# Editing a minibinder against a MutT/nudix family protein

The target is a MutT/nudix family protein from Gammaproteobacteria.

Target sequence: MSLDVVVLRLREEQIELLLERRERPPFEGSLQLPALRIDEERDRDLETALDRLLAEWSLGDSYREQVCSLGSRERDPRGWSTTLVYLCLVPPTTDLARGQWYPLQSLPALRLAFDHIQLVARALERLRVKSRYSTLPVHLLGEEFTLSELQRAYEIILQTPMNTAAFRKRIHRAEILCDTGRKRTGKQRPAILYRIEAPSCVLFDQVMNGAEG

Starting binder: SKFGKTPEGKLVEEAIKGNLSAKKLLEMLKDPKFTEEEKEAIRNAMILQYGLPEDFKEDYDELMS

All structures and binding changes here are computed predictions, not measurements.

## Trial 1

Q: The binder's loop residue P53 has no stable contact with the target. How should P53D rank against the reference, the best design so far and initially the starting binder?

A: Level with it in predicted binding. D53 finds no partner either, and the edit is dropped.

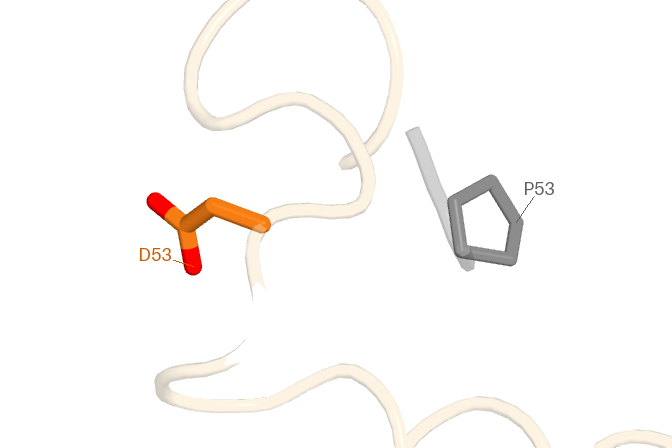
P53D, with the old binder overlaid on the new pose and no target residue close enough to draw; close-ups show old side chains gray, new ones orange and target residues blue. Each close-up shows one of several predicted models, with close polar atoms joined by dashes; only those that persist from model to model count as bonds in the text.

## Trial 2

Q: A41, in binder helix 3, grazes target P108 and A109. True or false: A41V strengthens binding.

A: False; predicted binding is essentially unchanged. Valine packs against both residues, but binder K2 and F3 lose their contacts with A109, perhaps cancelling the gain. The reference stays.

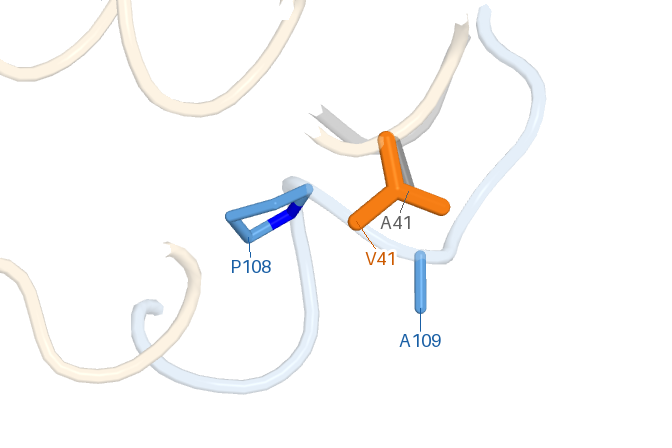
A41V beside target P108 and A109.

## Trial 3

Q: N44, in binder helix 3, hydrogen-bonds to the target backbone at P108 and L110 and lies against P108 and I117. E54, in helix 4, brushes target R122. What do N44Q and E54P together do to binding?

A: They weaken it in the model and are discarded. Q44 keeps the same contacts, while P54 takes over from binder L52 against target Q118. The longer amide or a proline in a helix may introduce strain, but neither edit is isolated.

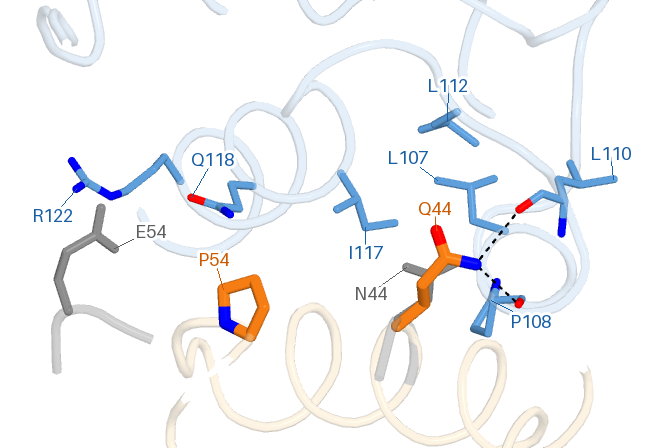
N44Q and E54P, with target residues including P108, L110, I117 and Q118.

## Trial 4

Q: E58, in binder helix 4, makes no lasting target contact. Does E58K make this a better binder?

A: No, it is predicted to be about the same. The charge reverses, but K58 also lacks a partner. The reference stays.

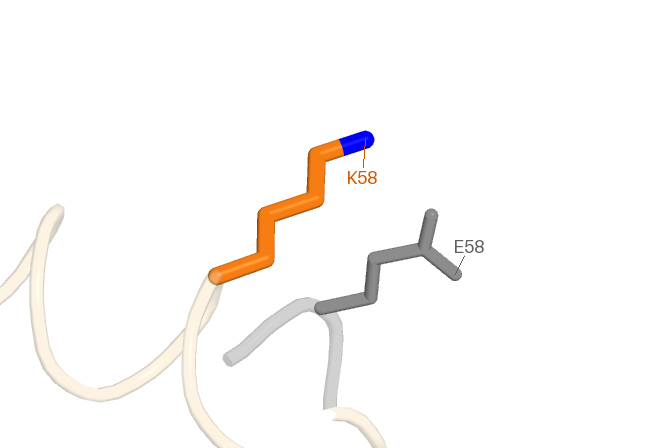
E58K, with no target residue near enough to draw.

## Trial 5

Q: Binder A41 lightly touches target P108 and A109. Is binding diminished in the A41G variant?

A: Yes, predicted binding falls, and the edit is dropped. Glycine only skims P108. Removing the methyl group probably costs both a little packing and some helix stability, which alanine and valine better preserve.

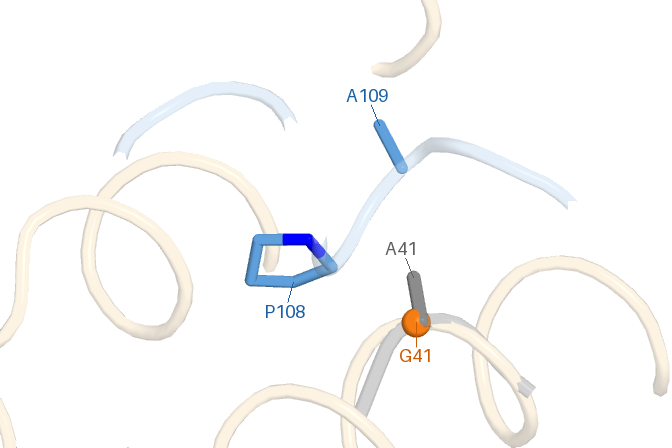
A41G beside target P108 and A109.

## Trial 6

Q: Suppose P53A replaces the binder's loop proline, which has no persistent target contact. Would the binder become poorer?

A: No, it is modelled as about as good as before. Alanine makes no steady contact either, so the proline ring seems dispensable. The reference stays.

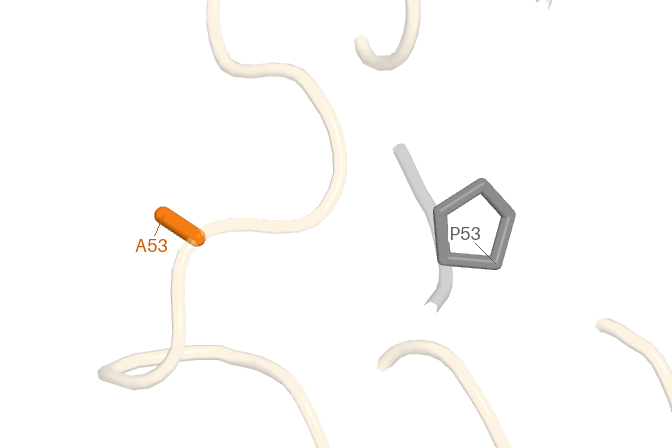
P53A, with the old binder overlaid on the new pose and no target residue in drawing range.

## Trial 7

Q: In binder helix 3, E40 grazes target P108, and A41 grazes P108 and A109. How should a variant with E40R and A41V rank?

A: Above the reference in predicted binding, so both edits are carried forward. R40 hydrogen-bonds to the target backbone at A109 and L110 and rests against R111, despite their like charges. V41 packs against P108 and A109, and binder E37 gains a salt bridge to R111, while F3 leaves A109. Since A41V alone is neutral, arginine probably supplies the gain, possibly with valine's help.

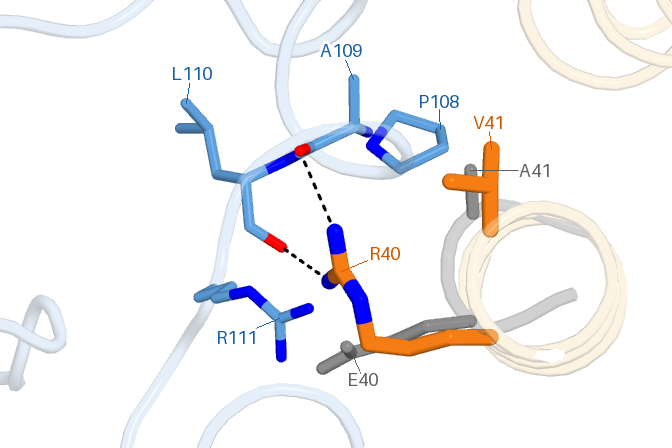
E40R and A41V with target P108, A109, L110 and R111.

## Trial 8

Q: In binder helix 3, E37 forms a salt bridge with target R111, and L48 nestles against L107, P108 and I117. True or false: E37Y with L48G strengthens binding.

A: False; predicted binding gets much weaker, and both are discarded. Y37 holds no contact, and G48 only brushes L104 and L107. The binder shifts, and R40 loses its hydrogen bonds to A109 and L110. Losing either the charge pair or the hydrophobic anchor could be responsible.

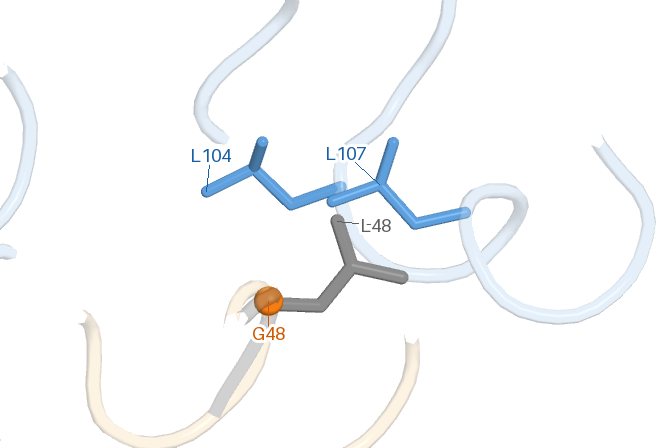
L48G near target L104 and L107, with the old binder overlaid on the new pose.

## Trial 9

Q: In the current reference, E54 of binder helix 4 has no stable target contact. What does E54Q do to binding?

A: Nothing notable; predicted binding holds steady. The neutral amide is also unpaired, so the charge seems unimportant in this pose. The reference stays.

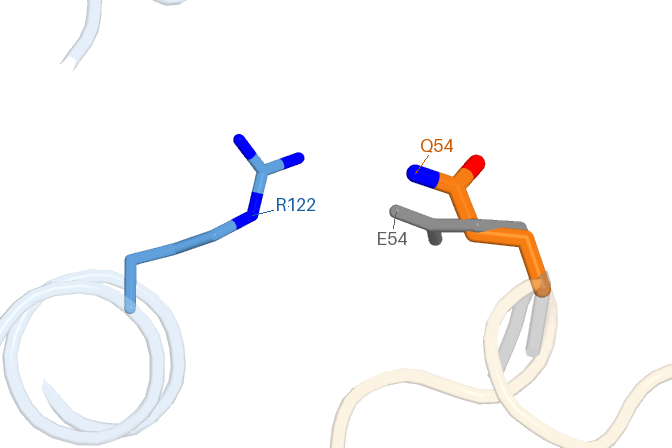
E54Q near target R122.

## Trial 10

Q: Binder R40 bonds to the target backbone at A109 and L110 and leans on R111, while A45, also in helix 3, sits against P108. Do R40A and A45V together make a better binder?

A: No, a worse one by prediction, and neither is kept. V45 still meets P108, but A40 loses the arginine's contacts, and binder E37's salt bridge to R111 disappears. Those losses are a plausible cause, though valine's share is unknown.

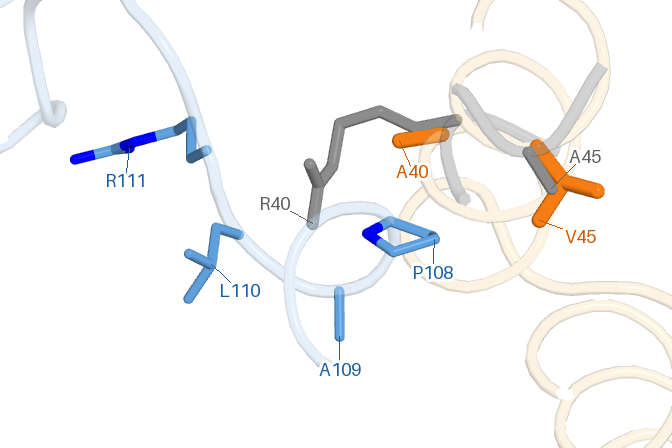
R40A and A45V with target P108, A109, L110 and R111.

## Trial 11

Q: R40Q alone changes the binder arginine that contacts target A109, L110 and R111. Is binding diminished?

A: Yes, it is computed to be diminished, so R40 stays. Q40 makes no lasting contact, and the bridge from binder E37 to R111 goes again. Glutamine can donate hydrogen bonds but may be too short to do so here.

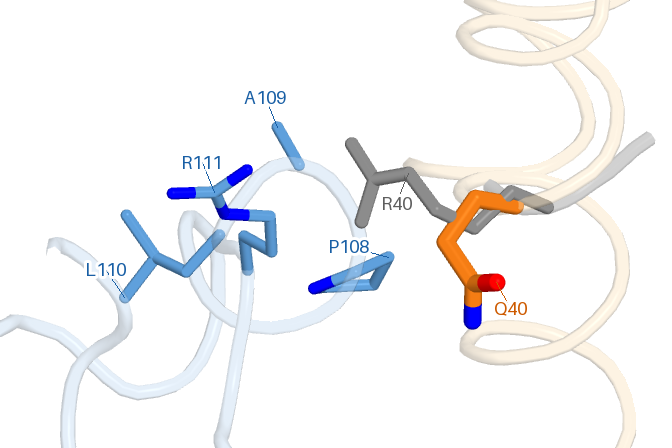
R40Q with target P108, A109, L110 and R111.

## Trial 12

Q: I47, in binder helix 3, lies against target I117 and Q118. Suppose I47F were present. Would the binder become poorer?

A: No, predicted binding is about as good as before. F47 keeps Q118 but loses I117, while binder L48 gains contacts with target V120 and R128. The site seems to accommodate a ring without rewarding it. The reference stays.

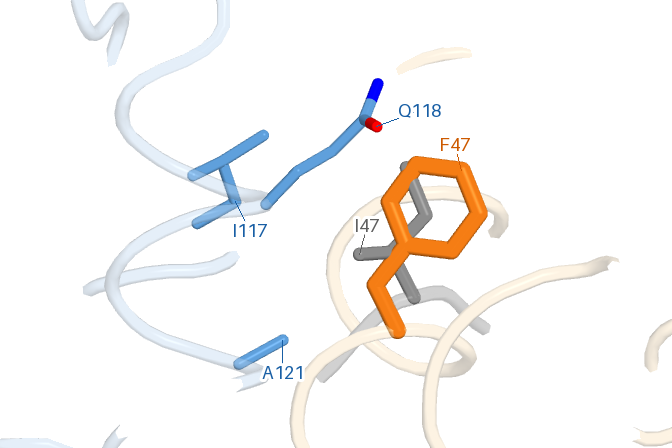
I47F with target I117, Q118 and A121.

## Trial 13

Q: Binder N44 now hydrogen-bonds to the backbone of target P108 and packs against P108 and I117. How should N44D rank?

A: Below the reference in the model, so it is dropped. D44 keeps the packing but loses the hydrogen bond, and binder R40 and V41 lose contacts with A109. Unlike asparagine, charged aspartate cannot donate to a backbone carbonyl, which likely explains the decline.

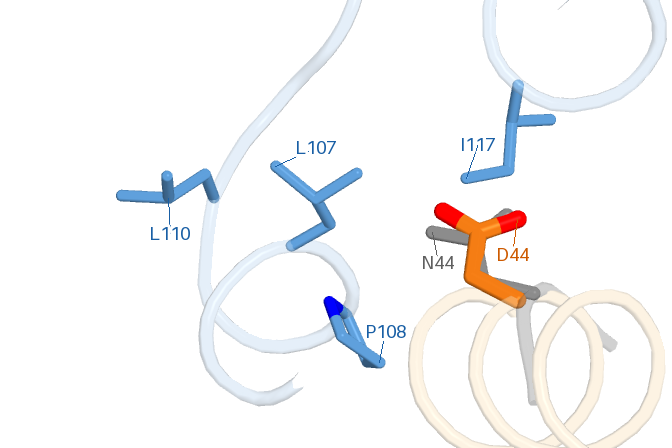
N44D with target L107, P108, L110 and I117.

## Trial 14

Q: Binder R40 reaches the target backbone at A109 and L110, alongside R111. True or false: R40K strengthens binding.

A: False; modelled binding gets weaker, and R40 stays. K40 finds no steady partner, and binder E37 loses its salt bridge. With alanine, glutamine and lysine all losing these contacts, the site appears to favor arginine's flat guanidinium group, with its several hydrogen-bond donors, over positive charge alone.

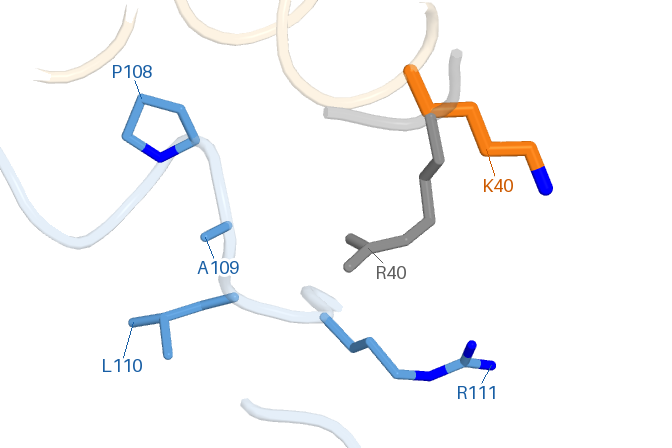
R40K with target P108, A109, L110 and R111.

## Trial 15

Q: Binder L48 fits against the target's hydrophobic L107, P108 and I117. What does L48Y do to binding?

A: It greatly weakens predicted binding and is discarded. Y48 retains those contacts and adds L124, while binder V41 comes off P108. The contacts alone hardly explain so large a drop; the bulky ring or its polar hydroxyl may suit this patch poorly.

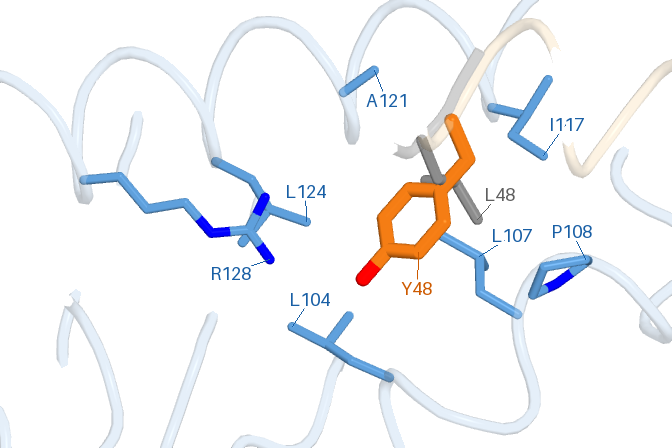
L48Y with target residues including L107, P108, I117 and L124.

## Trial 16

Q: Binder E58 still has no stable target contact, but the reference now carries R40 and V41. Does E58K make this a better binder?

A: Yes, the model says it does, and the edit is carried forward. K58 makes no steady contact, so the contacts do not explain the gain. The same edit is neutral in trial 4, so any benefit may depend on the surrounding sequence.

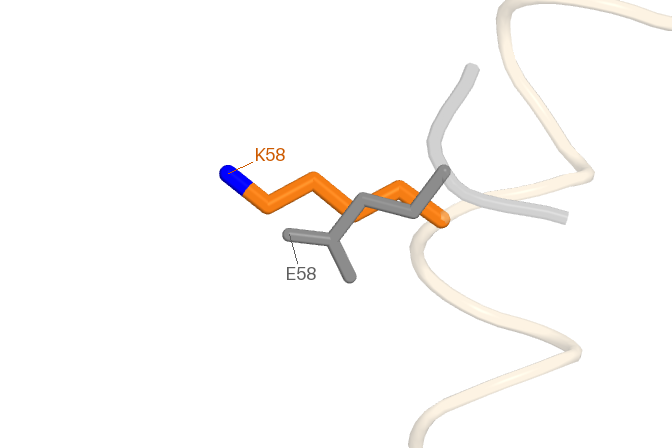
E58K, with no target residue close enough to draw.

## Trial 17

Q: The binder's loop residue P53 remains without a steady target partner. Is binding diminished in the P53N variant?

A: No; predicted binding is enhanced, and the edit is kept. N53 hydrogen-bonds to target Q159. Nearby, binder G51 gains backbone hydrogen bonds with target E125 and R128, and L52 packs against L124, though N44 and L48 lose I117. Aspartate and alanine bring no gain in the starting binder, so the amide probably matters beyond removing proline, although the background differs too.

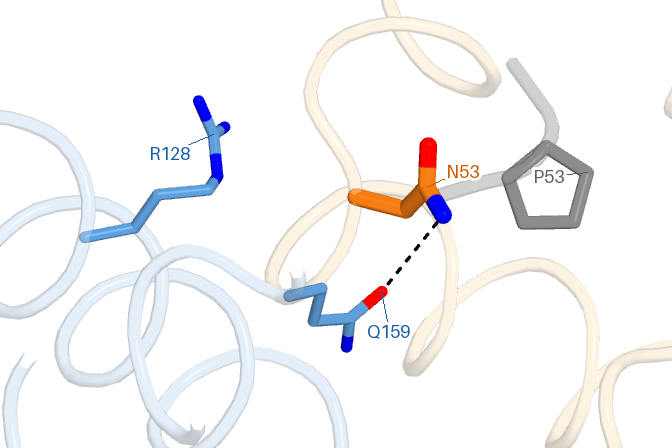
P53N with target R128 and Q159, the old binder overlaid on the new pose.

## What this target wants from a binder

The best design carries E40R, A41V, P53N and E58K, and is predicted to bind far better than the start.

Final binder: SKFGKTPEGKLVEEAIKGNLSAKKLLEMLKDPKFTEEEKRVIRNAMILQYGLNEDFKKDYDELMS

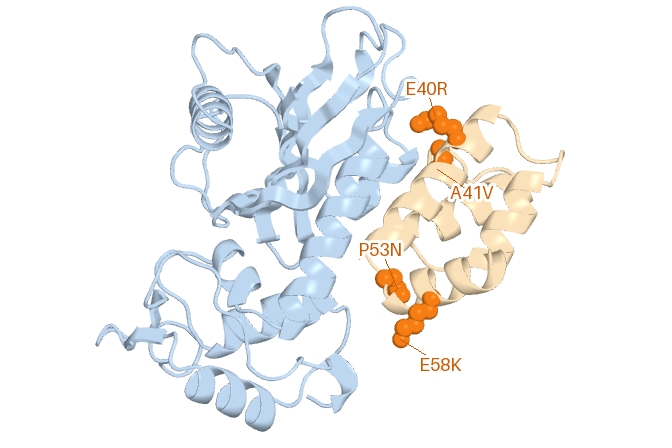
The final complex, with the target pale blue, the binder pale orange and side chains that differ from the start as orange spheres.

The predictions favor binder helix 3 laid across the target's stretch from L107 to R111. They favor arginine at binder position 40 to bond with the backbone of A109 and L110, with E37 pairing with target R111. Around target P108, they favor alanine or valine at 41, asparagine's hydrogen-bond donor at 44, and leucine at 48. Position 47 accepts isoleucine or phenylalanine beside target Q118.

Farther along, they favor asparagine at binder position 53, reaching target Q159. In that pose, the backbones of binder G51 and L52 bond to target R128, and E54 pairs with target R132. Lysine at 58 is favored with less certainty.

The predictions argue against glutamine or lysine at 40, glycine at 41, aspartate at 44 and especially tyrosine at 48. They also disfavor N44Q with E54P, R40A with A45V and, strongly, E37Y with L48G, though only as pairs.